The surface that the binder covers on this target, a phage protein, is a largely hydrophobic patch with a polar rim. A helix near the target's N-terminus supplies mostly aliphatic side chains, neighbouring strands and loops add aromatic rings, and glutamines and a few charged residues line the edge.

The target sequence is: MVIPGANLLRMAFGVIGTQIVRYRKFEQRVKNDQAQYVSMFGEPFDLAASVQRVRRDQYAQFNLEFQRNYVMIFANFDMVDLDRNMAGDQFLWTGRVFQLESQGSWFYQDGWGVCLAVDIGAAKLTDDGKPTF

The starting design is a 66-residue minibinder: HMTREELKALTRELMVLFKEMGEEGMKQYILLDWIQNNIDGLSEEKVAGLQPIVEAAEQQYKEANQ

In silico complex, binder last:
């Protein structure tokens, strides 16, 4: 018998495990000298998470664009900043940059969260070939 | 203790139930879907380790729908 409201993800991480993703928090968009908006991020850090591709048969359920590639990211970390009315955090996975979507994100509650993210392009590489921002 | 197939069946049943709750059950639905996608790749020992988690989700459903 288990207690309602248990941190199910933490329990599941003990069995299935996690992986480390390189993650950065969206902080703000600023206007540069050329009247262009650029996104500013905090310093990247390692986050223990699990990332899973959204199956194509779930795209209609989540109202997703069929020409794009989506994943779910699971973590004991607050990945959504609702005060900014924009999800813009990014993480690296499988050599790609993923950006969180504000719709379809299930924020940090009961000690864990899950967010939908979309592939926005190839990650940059370090001199030794390691994916980076 | 449940077999792998019994646990998969319970998990799928709970996924239907949480999906029917709409937004209120979506986190549990997605977690159970994640478990379901991983369960066939796990050893029998690890499958047994999933049983308390699925049972905790079942209890959360029962508490939410009293």
């Amino acid at each position: 018998m288990v207690i309602p409201g248990a941190n199910l993800l933490r329990m599941a991480f003990g069995v299935i495990g996690t992986q480390i993703v390189r993650y950065r928090k969206f902080e703000q968009r600023v206007k540069n000298d050329q009247a262009q908006y650029v996104s500013m991020f905090g310093e990247p850090f390692d986050l223990a998470a699990s990332v899973q591709r959204v199956r194509r048969d779930q795209y209609a359920q989540f109202n997703l664009e069929f020409q794009r590639n989506y994943v779910m990211i699971f973590a004991n970390f607050d990945m959504v900043d609702l005060d900014r009315n924009m999800a813009g955090d990014q993480f690296l996975w499988t050599g790609r940059v993923f950006q969180l979507e504000s719709q379809g994100s299930w924020f940090y509650q009961d000690g864990w969260g899950v967010c939908l993210a979309v592939d926005i392009g190839a990650a940059k590489l370090t001199d030794d070939g390691k994916p980076t921002f | 203790h449940m077999t792998r197939e019994e646990l998969k069946a319970l998990t799928r049943e709970l996924m239907v139930l949480f999906k029917e709750m709409g937004e209120e059950g979506m986190k549990q639905y997605i977690l159970l879907d994640w478990i379901q996608n991983n369960i066939d790749g796990l050893s029998e020992e690890k499958v047994a380790g999933l049983q308390p988690i699925v049972e905790a989700a079942e209890q959360q459903y029962k508490e939410a729908n009293q």

All structures and binding outcomes here are computed from a model's assessment of the interface, and none is measured.

The binder's second helix makes most of the contact. Its I30, L31 and W34 rest on the hydrophobic patch, while its D33 forms a salt bridge with target R55. From the third helix, binder L50 and I53 lie against the target's N-terminal helix. Each trial alters the best design so far and is compared with it, and only swaps from an improved design are carried forward.

Trial 1 makes the swaps Y29→F, D33→Y and Q60→R, and with these in place the binder is predicted to bind worse. The original residues all form hydrogen bonds: Y29 to target Q61, D33 to target Q58, and Q60 to the backbone of target A6. Disturbing these and removing the charge that pairs with target R55 could be costly, but the variant cannot be placed reliably on the target, so its contacts are unknown.

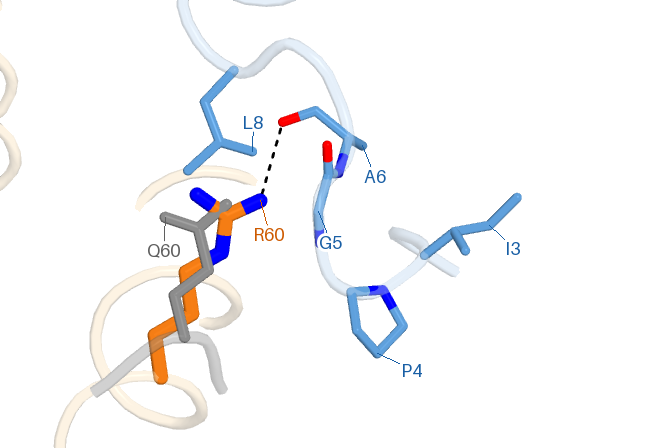
Q60→R near target I3, P4, A6 and L8, with the old side chain gray, the new one orange and target residues blue. Here and below, any dashes link polar atoms that lie close in one sampled model; the discussion ignores those that don't recur across predictions.

In trial 2, the Q59→Y variant's predicted binding parallels that of the starting design. Neither side chain keeps a hold on the target from this third-helix position. Neighbouring binder Q60 picks up contact with target I3 and P4, to no evident benefit.

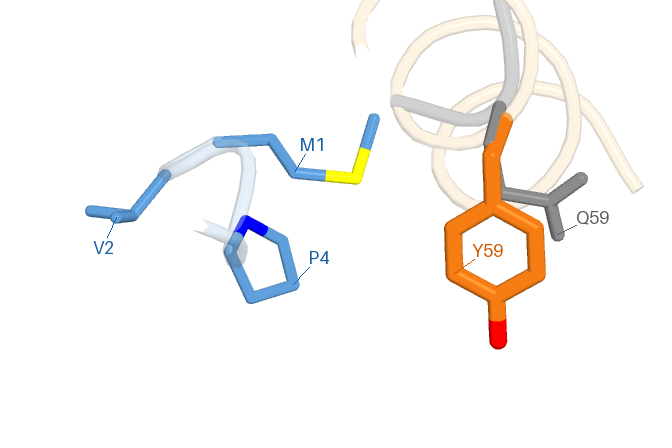
Q59→Y with target M1, V2 and P4.

As for W34→Y and A56→V in trial 3, the modelled binder ends up binding about as well as before. Tyrosine preserves the hydrogen bond to target S50 and adds one from its backbone to target Q52, but the smaller ring no longer reaches target L9, A12 or F13. Valine meanwhile settles against target L8, which alanine only grazes. Gains and losses may cancel.

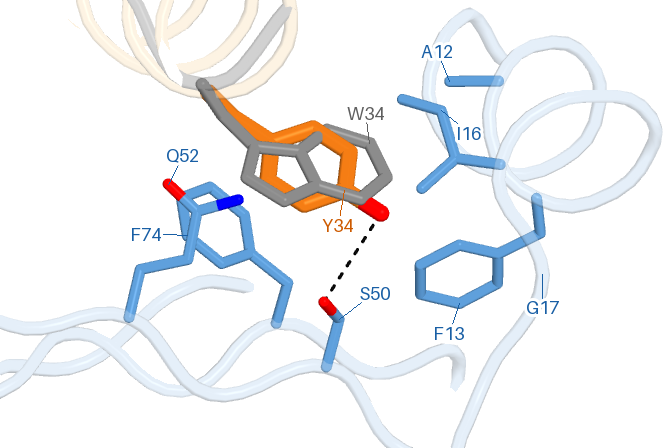
W34→Y among target A12, F13, I16, S50, Q52 and F74.

Trial 4 brings E23→D, M26→E and L50→Q, and the binder is expected to bind worse. The shorter D23 loses the hydrogen bond to target W106, although E26 bonds to both that residue and target S105. Q50 still meets target I16 but lets go of V15. One reading is that new polar bonds do not repay the loss of two hydrophobic side chains.

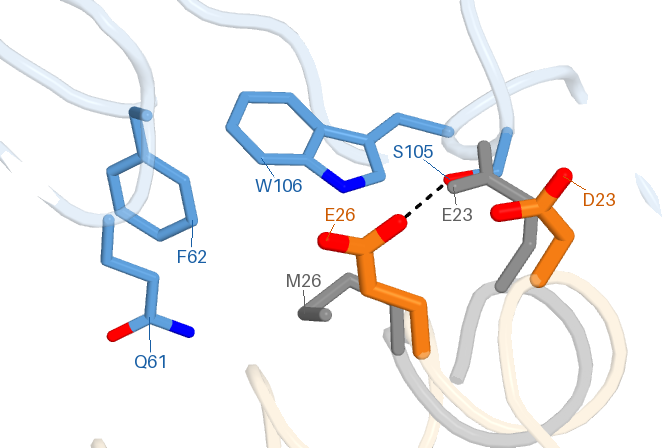
M26→E and E23→D beside target Q61, F62, S105 and W106.

In trial 5, the variant with P52→V and I53→Y underperforms the starting design in predicted binding. Binder position 52 only brushes target M11 either way. At position 53, isoleucine sits on target M11 and A12, whereas tyrosine lies on L8 and M11, suggesting that the ring fits poorly over the small alanine.

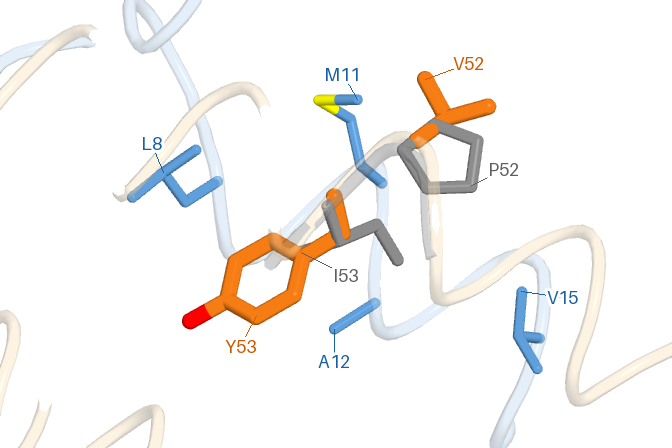
I53→Y and P52→V along target L8, M11, A12 and V15.

As for I30→P and I35→R in trial 6, predicted binding ends up far worse. Binder I30 occupies the heart of the site, against target F62, M72, F74, W106 and V114, while binder I35 is peripheral. Proline lacks the backbone NH that a helix needs and probably distorts the main binding helix, though no dependable model of the complex emerges to confirm this.

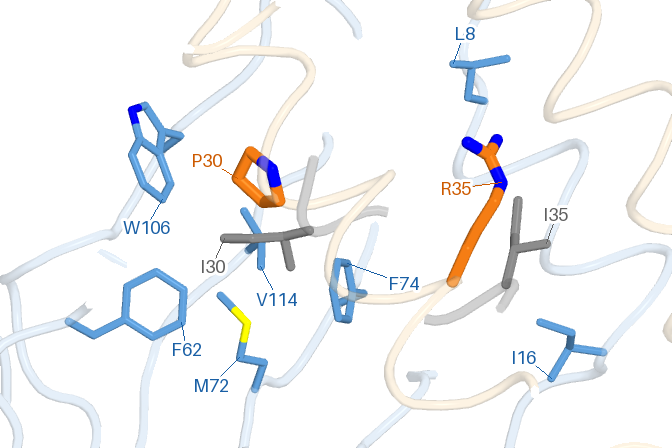
I30→P and I35→R with target I16, F62, M72, F74 and W106.

Trial 7 makes the single swap I30→F, and with it the binder is predicted to bind better. Phenylalanine retains target F62, M72, F74 and W106 as neighbours and gives up V114. Since it finds no new partner, the gain probably reflects fit: a broad, flat ring suits a pocket of aromatics and methionine. F30 is carried forward.

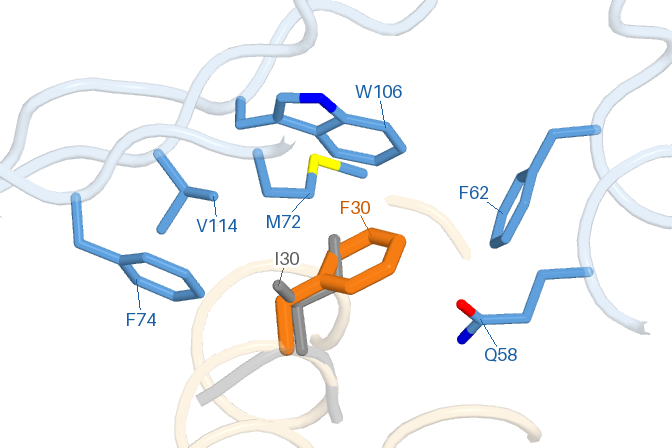
I30→F among target F62, M72, F74, W106 and V114.

In trial 8, the K46→H variant's computed binding falls short of the best design so far. Both side chains lean on target V15 from the third helix, but only the long, flexible lysine also hydrogen-bonds to its backbone. That missing bond is the likeliest cause.

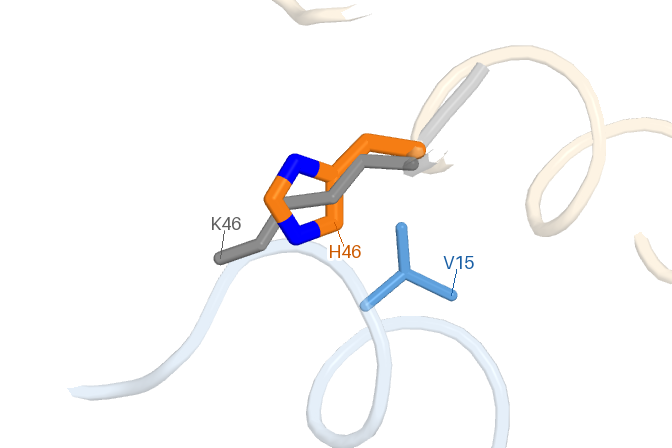
K46→H next to target V15.

As for E24→S, K27→E and W34→F in trial 9, the binder ends up with worse predicted binding. Binder K27 lies across target W106, W112 and V114 and bonds to the target backbone at F107, Q109 and W112. Glutamate forfeits all this and brings a negative charge near target D110. In addition, S24 loses touch with target M1 and F34 cannot hydrogen-bond to target S50, so the blame may be shared.

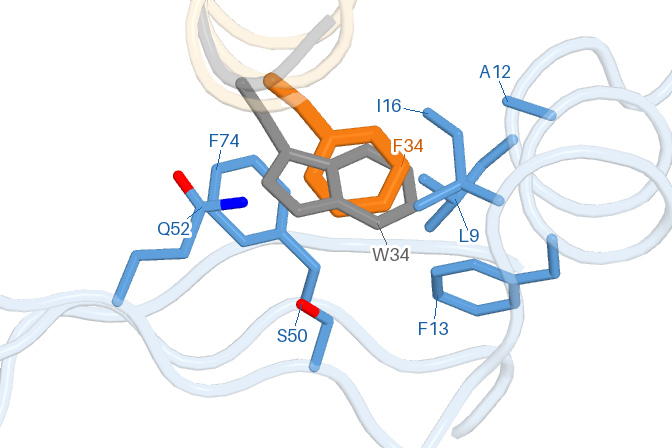
W34→F among target A12, F13, I16, S50, Q52 and F74.

With N37→Y and K46→I in place for trial 10, the binder is expected to bind worse. Y37 rests against target R55 instead of bonding to target Q52, and I46 touches target V15 without bonding to its backbone. Each swap gives up a hydrogen bond at the rim, where simple packing may be worth less.

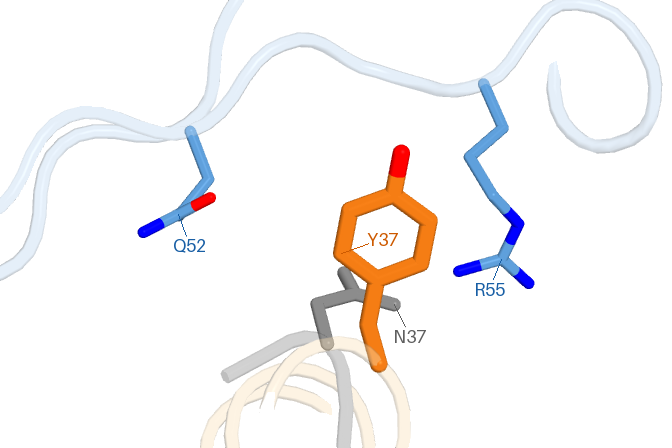
N37→Y beside target Q52 and R55.

In trial 11, the E23→F variant's predicted binding matches that of the best design so far. Glutamate hardly reaches the target in this design, whereas phenylalanine lies against target W106 and F107. Further along the helix, however, binder D33 and N37 lose their hydrogen bonds to target Q52, perhaps offsetting the aromatic contact.

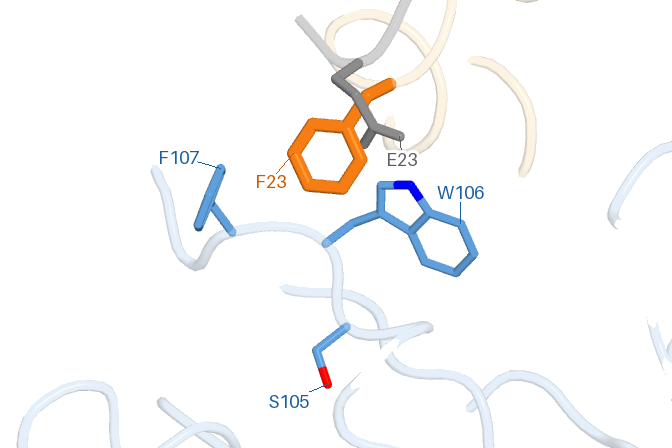
E23→F beside target S105, W106 and F107.

As for M26→W, K27→N and G41→S in trial 12, the modelled binder ends up binding better. Where methionine meets only target W106, tryptophan spans target F62, M72, Q103 and V114 and bonds to the backbone of V114. N27 hydrogen-bonds to target D110 and to the backbone of target W112 and V114, and binder Q28 also gains a bond to D110. S41 has no lasting contact, so the benefit probably comes from the large ring, the compact amide or both. All three swaps are carried forward.

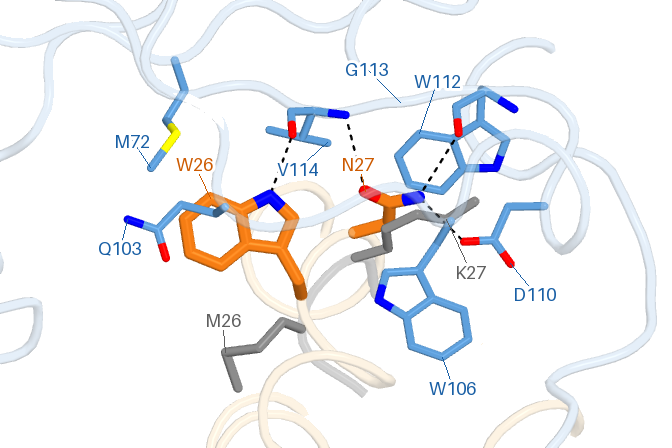
K27→N and M26→W with target M72, Q103, W106, D110, W112 and V114.

Trial 13 introduces L50→I, and the binder is predicted to bind about the same. Both isomers cover target V15 and I16, so this spot seems indifferent to where the side chain branches. Leucine stays.

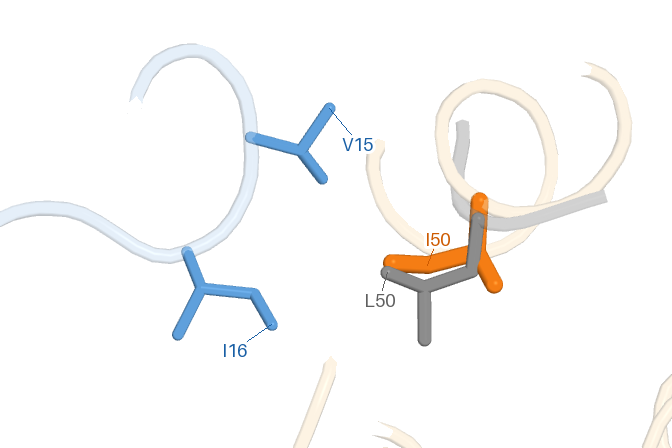
L50→I against target V15 and I16.

In trial 14, the variant with F30→L and L31→K falls far below the best design so far in predicted binding. L30 loses the ring's contact with target F74. K31 trades target W112 for V114 and places a charged side chain against target L8 and L9. A less well filled pocket and the cost of stripping water from lysine could both contribute.

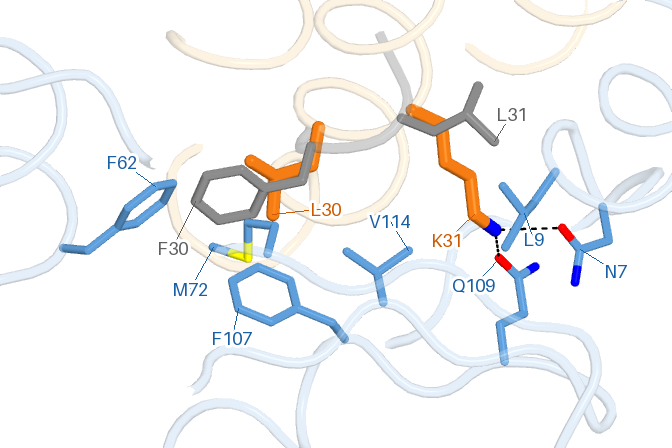
F30→L and L31→K with target L9, F62, M72, F107 and V114.

As for G25→S, Y29→L and N37→R in trial 15, computed binding ends up worse. Leucine gives up tyrosine's hydrogen bond to target Q61 and its contact with target F62. R37 gains a salt bridge to target D57, but replaces a hydrogen bond to target R55 with a like charge close by. S25 only skims target I3, making the other two swaps likelier causes.

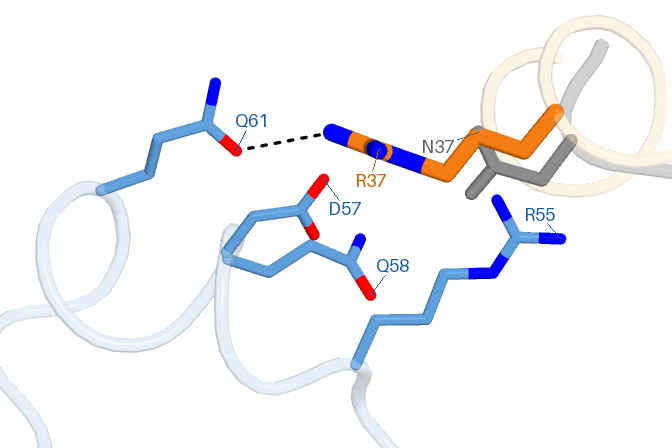
N37→R with target R55, D57, Q58 and Q61, the old binder laid onto the new pose.

With L31→F in place for trial 16, the binder is predicted to bind worse. The ring keeps leucine's contacts with target L8, L9 and W112 and even adds A12. Yet binder E23 and E24 lose contacts with target W106, and binder W26 leaves target M72. The extra bulk may shift the helix enough to cost more than it gains.

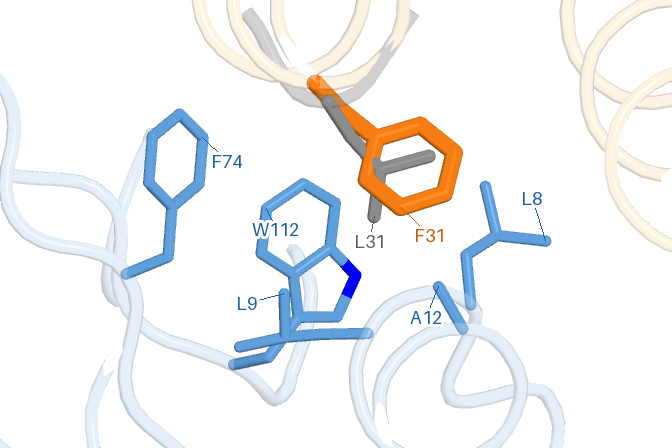
L31→F among target L8, L9, A12, F74 and W112.

In trial 17, the variant with K19→E and N38→S outperforms the best design so far in predicted binding. From the first helix, lysine merely rests against target Q61, whereas glutamate hydrogen-bonds to it. Binder position 38 stays marginal, grazing target Q52 before and target I16 after. The new bond is a plausible explanation, although neither swap is tested alone. Both are kept.

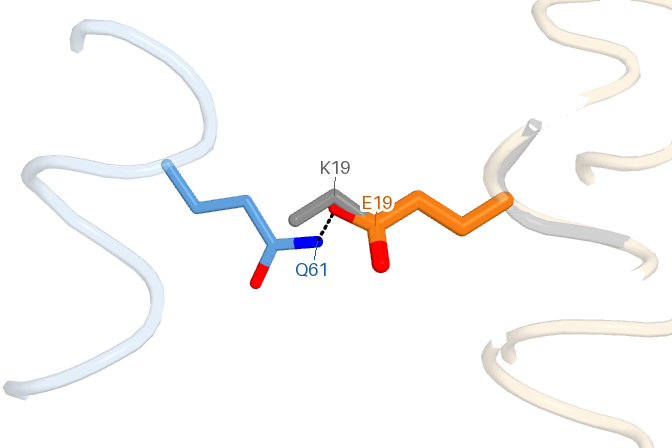
K19→E next to target Q61.

The best design overall carries K19→E, M26→W, K27→N, I30→F, N38→S and G41→S. It is predicted to bind far better than the starting design, and its interface is modelled with confidence.

Its sequence is: HMTREELKALTRELMVLFEEMGEEGWNQYFLLDWIQNSIDSLSEEKVAGLQPIVEAAEQQYKEANQ

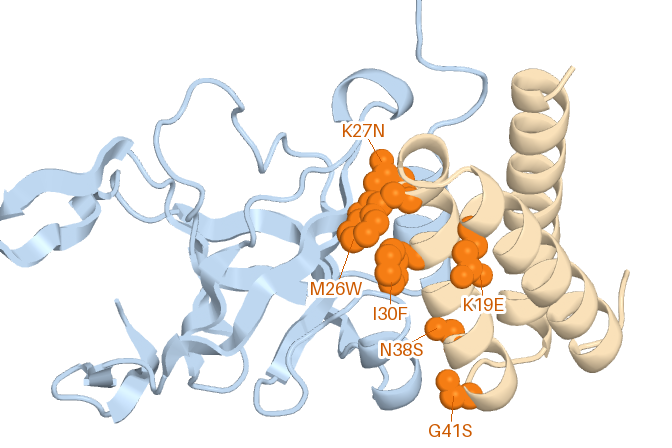
The whole final complex, with the target pale blue, the binder pale orange and side chains that differ from the start as orange spheres.

The predictions favor a binder whose second helix fills the hydrophobic patch with well-sized side chains. The clearest case is phenylalanine at binder position 30, against target F62, M72 and F74. Tryptophan at 26 extends that packing, while position 31 prefers leucine to phenylalanine. Position 34 keeps a large aromatic, with tyrosine tolerated alongside A56→V. On the third helix, leucine or isoleucine at 50 and isoleucine at 53 cover the target's N-terminal helix.

Around this core, the predictions favor polar partners for the rim: binder E19 and Y29 for target Q61, binder N27 and Q28 for target D110, and binder D33 for target R55 and Q58. Lysine also does better than histidine at binder position 46. On the less direct evidence of combined swaps, they argue against proline within the second helix, a charge at position 31, an acid near target D110 and a base near target R55. Added contact alone does not ensure better predicted binding, so judge each swap by what happens along the whole interface.